Client: The target is flavodoxin from Actinomycetes.

Its sequence: MNTLVIYESMYGNTRLIAEAIARGLQHSGTVDVVPASHARECDIATYALLVVGGPTHVHGMSRLRTRDAAIVAASRPDSTVHLEAGASSAGLREWLSTLAPSPNGLAAAFDTRIDKSPFLTGRASKVIARKLRRVHLDIVAPPESFLVDAESNLKAHEVERAEQWGQSLAAKAAQLSTN

The starting minibinder: MVKQIGPNKYYIEYKGQSFLFTYDPEKKTAYVSNADEPDDADAPNATPEEVEKLLKEKVDFLKSI

All structures and outcomes here are computed predictions about the binding interface, not measurements.

Is predicted binding tighter or looser after changing the binder's Asp40 to Trp?

Consultant: Much looser. In the parent, this loop aspartate hydrogen-bonds to the target's His59 and Gly60 backbone and rests against its Val127. The variant has no reliable modelled placement, so I can only infer that a bulky ring suits this polar spot poorly.

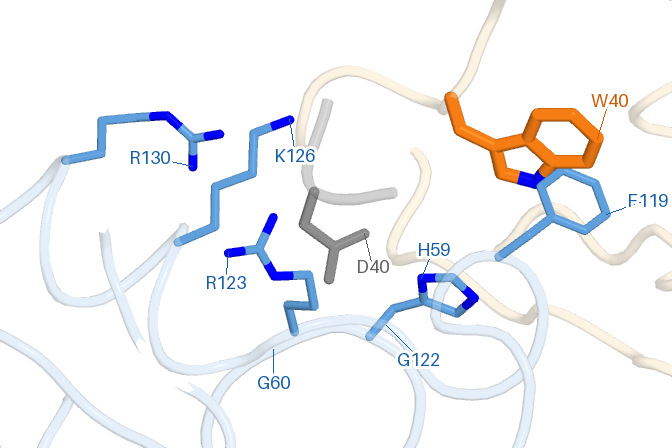
Asp40 to Trp overlaid on the parent's pose, with the old side chain gray, the new one orange and target residues, including His59 and Gly60, blue. Only one of the repeated predictions is pictured each time, with dashes for its possible hydrogen bonds; the text goes by what most predictions agree on, which may be fewer bonds.

Client: Do Ala43 to Leu and Lys58 to Arg together compromise binding relative to the parent?

Consultant: Yes, predicted binding suffers. Ala43, on a strand, touches the target's Phe119, while Lys58, on the helix, hydrogen-bonds to the target's His59 and Leu120 backbone. Larger side chains may crowd either site, but the new arrangement is uncertain and neither substitution can be singled out.

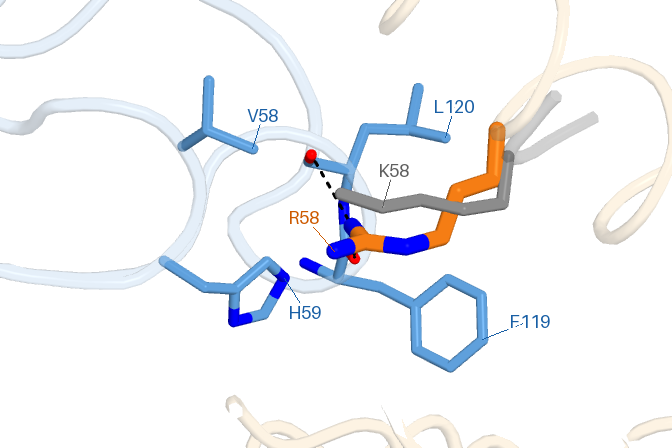
Lys58 to Arg, with target residues His59, Phe119 and Leu120.

Client: Could you tell me whether Asp40 to Gly with Ala43 to Asp tends to improve or spoil binding?

Consultant: It is predicted to spoil it badly, and the binder's position becomes unclear. Glycine removes the side chain that bonded to the target's His59 and Gly60, and aspartate brings a charge to where alanine met the target's hydrophobic Phe119. Either could be costly.

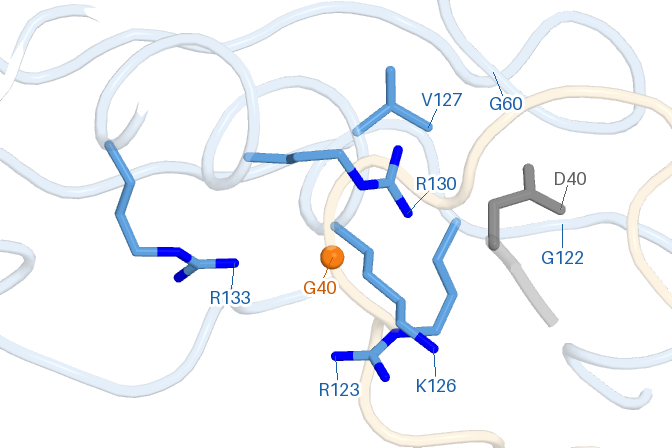
Asp40 to Gly overlaid on the parent's pose, near target residues Gly60, Val127 and Arg130.

Client: If Val32 to Met and Asp42 to Glu were adopted, would they be worth keeping?

Consultant: Yes, predicted binding improves greatly, and this design becomes the parent. Both positions lie on strands. Met32 still sits against the target's His59 and Phe119, though without valine's backbone hydrogen bond to His59. Asp42 only grazed the target's Phe119, whereas the longer Glu42 lies against its His59, Pro118 and Phe119 and forms a salt bridge with its Arg123. Extra reach plausibly helps, but the credit belongs to the pair.

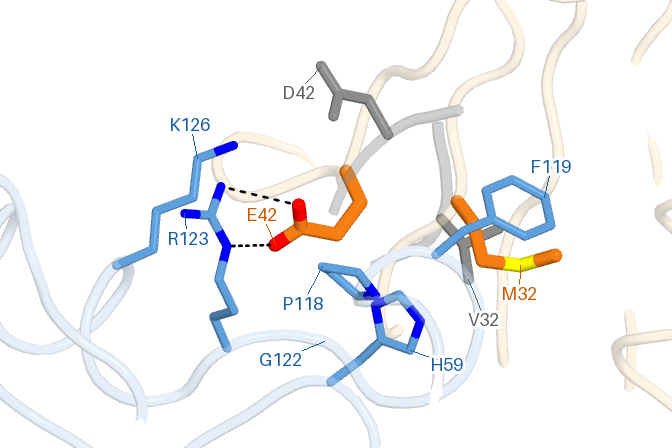
Val32 to Met and Asp42 to Glu, with target residues His59, Pro118, Phe119 and Arg123.

Client: Tighter or looser after Gln17 to Glu plus Asp40 to Glu?

Consultant: Neither, really, in the prediction, so the parent stays. On its strand, Gln17 hardly reached the target, while Glu17 meets the target's Val58 and pairs with its Arg63 and Arg65. Position 40, however, trades the target's Val127 and a salt bridge with Arg130 for a backbone hydrogen bond to Lys126. The gains and losses may cancel.

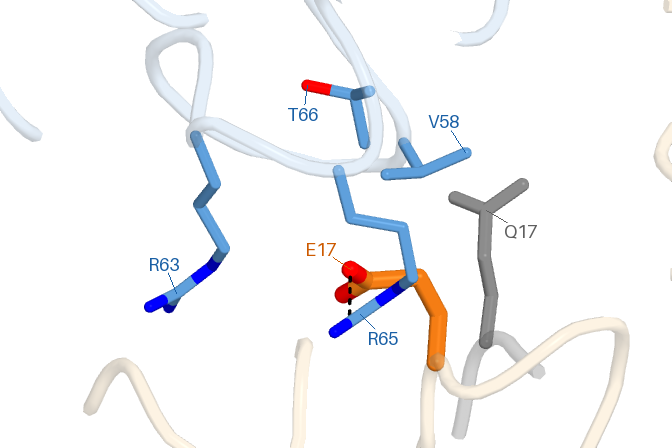
Gln17 to Glu, with target residues Val58, Arg63 and Arg65.

Client: Does Phe61 to Tyr compromise binding?

Consultant: No, it's a predicted improvement, and it carries forward. This helix position keeps its contacts with the target's Leu120 and Thr121 and now also meets its Lys116. Tyrosine preserves the ring while adding a hydroxyl, which may suit a hydrophobic patch with a polar rim.

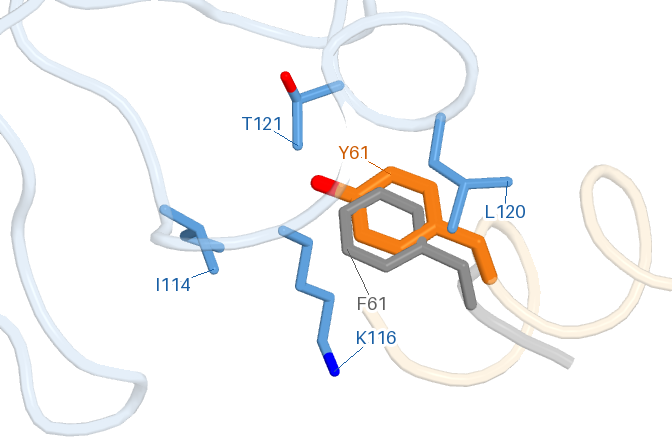
Phe61 to Tyr, with target residues Lys116, Leu120 and Thr121.

Client: Does Tyr14 to Asp tend to improve or spoil binding?

Consultant: It is expected to spoil it severely. Neither residue at this strand position keeps in contact with the target, so direct contacts don't explain it. Losing the ring might unsettle the binder's sheet; elsewhere, Gln17 comes away from the target's Val58.

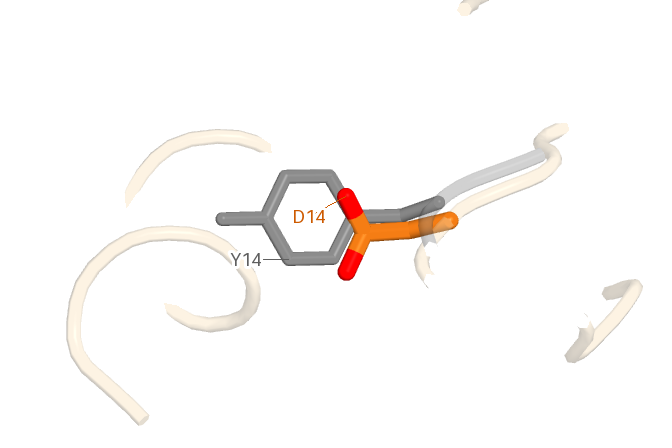
Tyr14 to Asp, with no target residue near enough to show.

Client: Would Leu54 to Trp with Lys58 to Ser be worth keeping?

Consultant: No, modelled binding declines. On the helix, Trp54 contacts the target's Phe119 just as leucine did. Ser58 loses lysine's hydrogen bonds to the target's His59 and Leu120 backbone, presumably because it is too short. That is a plausible cost, though tryptophan's bulk may contribute.

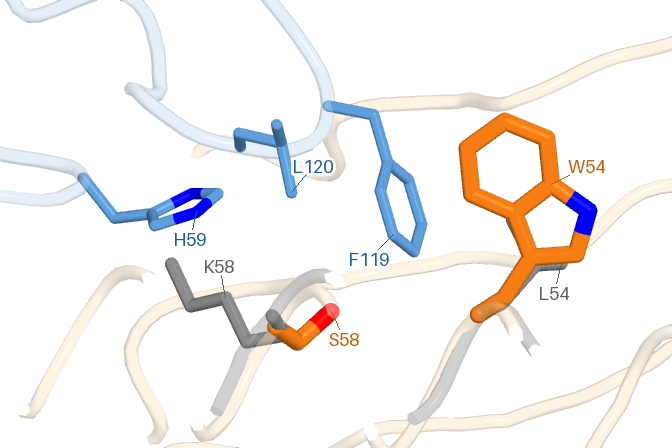
Leu54 to Trp and Lys58 to Ser, with target residues His59, Phe119 and Leu120.

Client: Tighter or looser after Gln17 to Tyr?

Consultant: Far looser, by prediction. In the parent, Gln17 leans on the target's Val58; with tyrosine, no dependable bound arrangement emerges. A rigid ring may not fit where the slimmer glutamine or glutamate does.

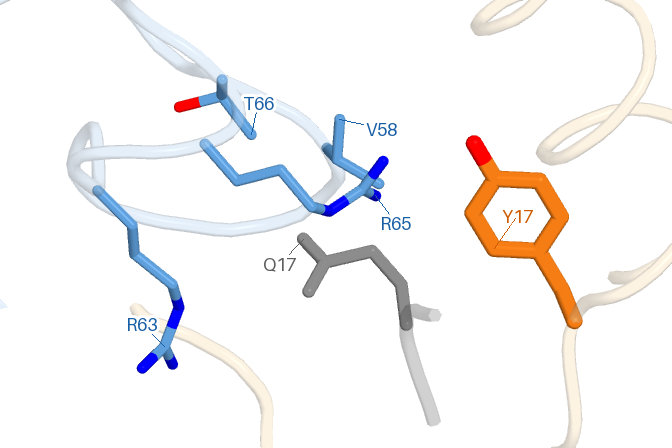
Gln17 to Tyr overlaid on the parent's pose, near target residues Val58, Arg63 and Arg65.

Client: Does Ala30 to Tyr compromise binding relative to the parent?

Consultant: Yes, the predicted loss is large. Ala30, on a strand, just brushes the target's Phe119. Tyrosine makes no lasting target contact, and the binder's Glu42 loses touch with that same phenylalanine. This suggests there is little room for a large side chain here.

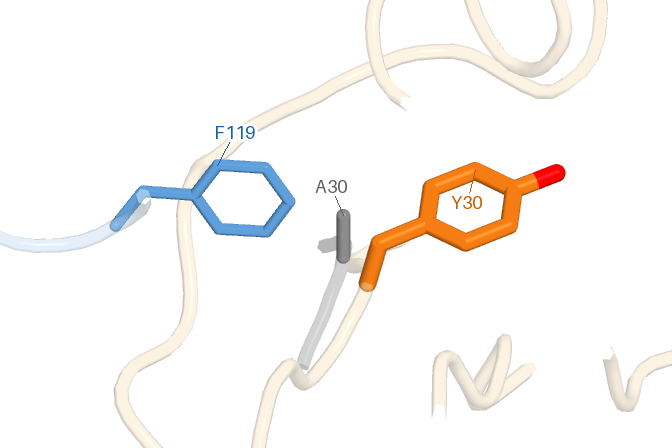
Ala30 to Tyr, with target residue Phe119.

Client: Could you say whether Phe19 to Tyr tends to improve or spoil binding?

Consultant: It spoils computed binding considerably. Either ring on this strand lies against the target's Val58 and His59, so those contacts don't explain the drop. The hydroxyl may be awkward to bury, and other contacts shift, with the binder's Gln17 and Asp40 leaving the target's Val58 and Val127, respectively.

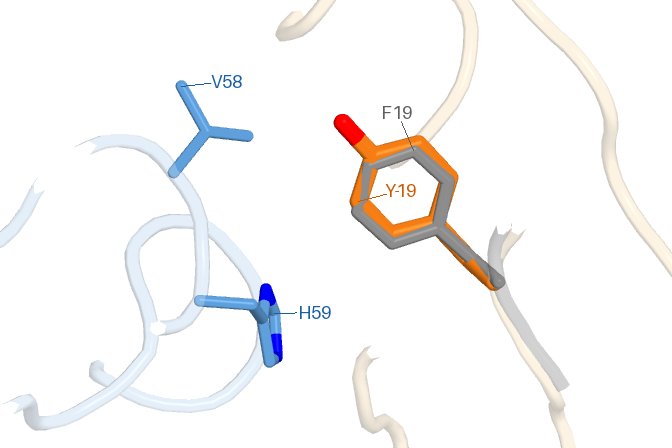
Phe19 to Tyr, with target residues Val58 and His59.

Client: If Met32 to Leu were adopted, would it be worth keeping?

Consultant: No, predicted binding falls. Leucine retains methionine's contacts with the target's His59 and Phe119, but the binder's Ala41 loses its backbone hydrogen bond to target Lys126, and Glu42 leaves target Pro118. Unbranched, flexible methionine may let the neighbouring residues settle better than branched leucine does.

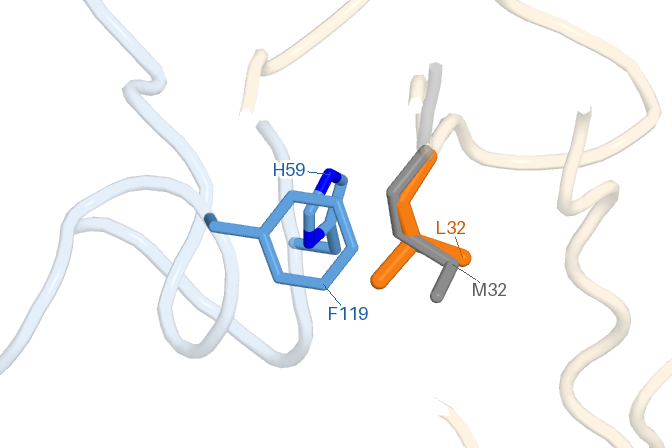
Met32 to Leu, with target residues His59 and Phe119.

Client: Tighter or looser after Asp40 to Tyr?

Consultant: Looser, as modelled. The loop residue gives up the target's Val127 and makes a backbone hydrogen bond to its Lys126, with no evident packing for the ring. Alongside the tryptophan result, this suggests that aromatic bulk is a poor replacement for the small acid.

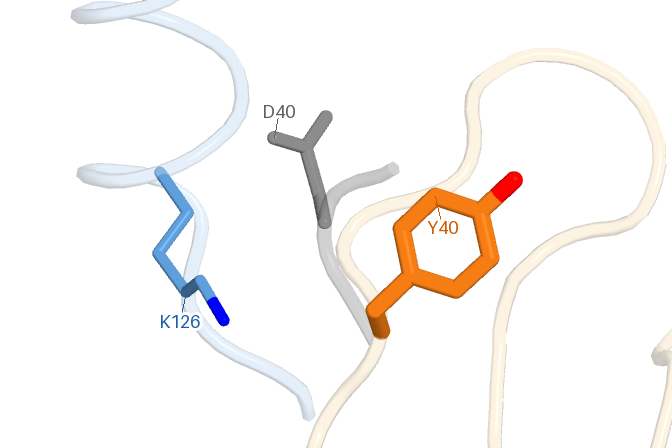
Asp40 to Tyr, with the parent overlaid on the new pose, near target residue Lys126.

Client: Do Glu42 to Pro and Tyr61 to Phe compromise binding?

Consultant: Yes, it is predicted to weaken. Proline only skims the target's Phe119, forfeiting glutamate's contact with its Pro118 and salt bridge with its Arg123. Phe61 undoes an earlier gain, so both substitutions may contribute. Here phenylalanine also reaches the target's Lys116, so that contact alone is unlikely to explain tyrosine's advantage.

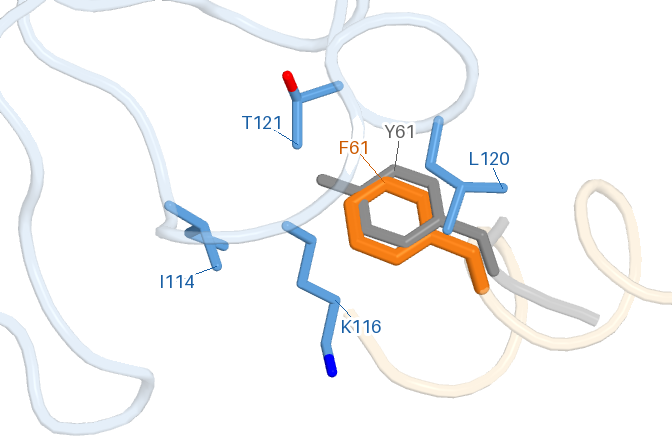
Tyr61 to Phe, with target residues Lys116, Leu120 and Thr121.

Client: Does Asp40 to Tyr combined with Val51 to Tyr tend to improve or spoil binding?

Consultant: It is predicted to spoil it greatly. Tyr40 loses the target's Val127 and scarcely reaches its Lys126, while helix position 51 has no stable target contact before or after. Since Tyr40 alone costs less, Tyr51 probably adds harm, perhaps by disturbing the binder's own packing.

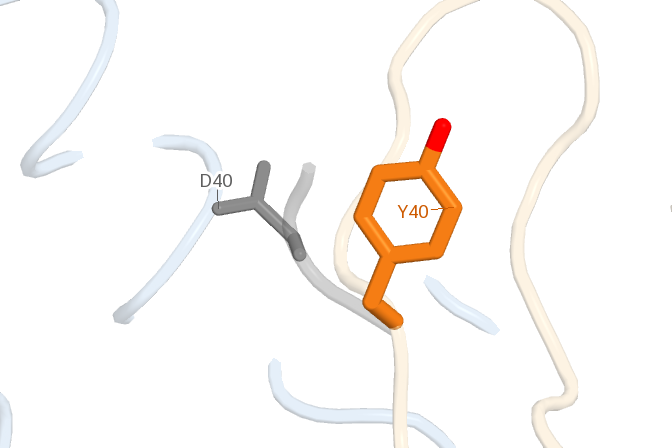
Asp40 to Tyr, with the parent overlaid on the new pose and no target residue near enough to show.

Client: Would Glu37 to Met with Tyr61 to Asn be worth adopting?

Consultant: No, expected binding drops sharply, and the complex cannot be modelled with confidence. In the parent, loop residue Glu37 forms salt bridges with the target's Arg63 and Arg93, which neutral methionine cannot do. Asparagine removes the ring that covered the target's Lys116, Leu120 and Thr121. Both losses could matter.

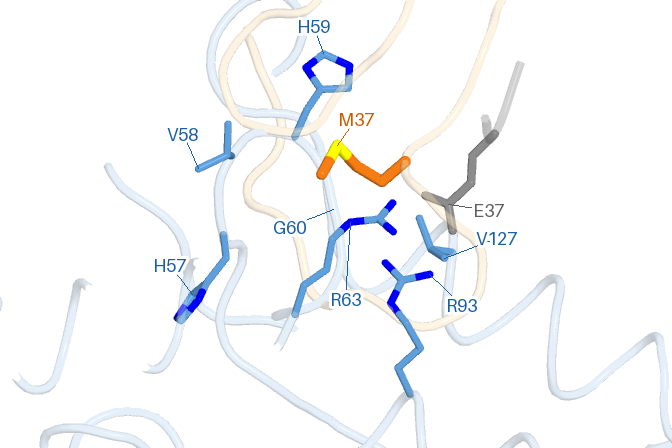
Glu37 to Met overlaid on the parent's pose, near target residues Arg63, Arg93 and Val127.

Client: Tighter or looser after Pro44 to Ala?

Consultant: Tighter, the prediction says, and the substitution is kept. Both residues touch the target's Phe119, and the binder's Glu42 regains target His59 while some contacts elsewhere disappear. The contacts give no clear explanation, but alanine may free the strand from proline's backbone constraint.

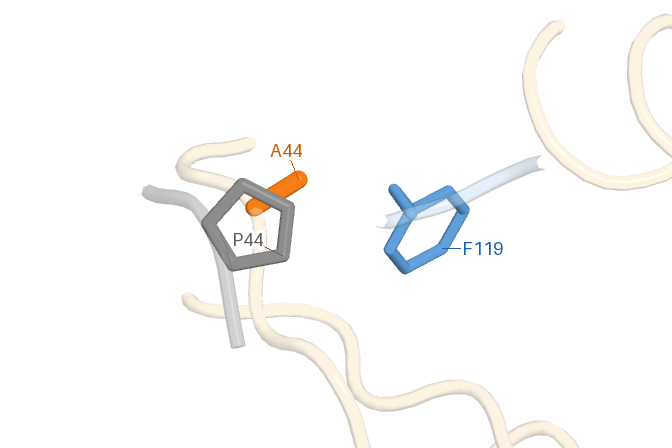
Pro44 to Ala, with target residue Phe119.

Client: Which design is best overall?

Consultant: The one combining Val32 to Met, Asp42 to Glu, Pro44 to Ala and Phe61 to Tyr. It is predicted to bind far better than the start, with a confidently modelled interface.

Its sequence: MVKQIGPNKYYIEYKGQSFLFTYDPEKKTAYMSNADEPDDAEAANATPEEVEKLLKEKVDYLKSI

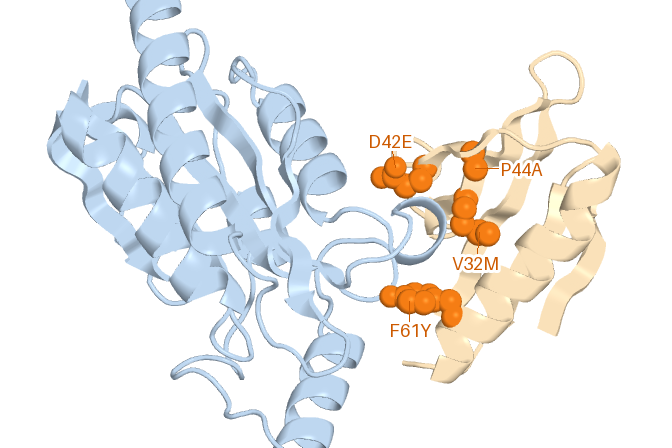
The whole final complex, with the target pale blue, the binder pale orange and side chains that differ from the start as orange spheres.

Client: What does this target want from a binder?

Consultant: The predictions favor mostly hydrophobic cover for the target's Val58, His59 and Phe119, supplied by the binder's Phe19, Phe21, Met32 and Leu54, with small alanines at 30 and 44. They also favor acids facing the target's arginines: binder Asp36 and Glu37 at Arg63, Glu37 at Arg93, Asp40 at Arg130 and Glu42 at Arg123. On the binder's helix, they favor lysine at 58, bonding to the target's Leu120 backbone, and tyrosine at 61. The evidence for positions 37, 42 and 58 comes from paired substitutions, as does that for 54, while 21 and 36 rest on contacts alone.

The predictions disfavor aromatic bulk at binder positions 17, 30, 40 and probably 51, a ring hydroxyl at 19, and leucine at 32. They also warn against aspartate in place of Tyr14, a residue that may support the fold without contacting the target.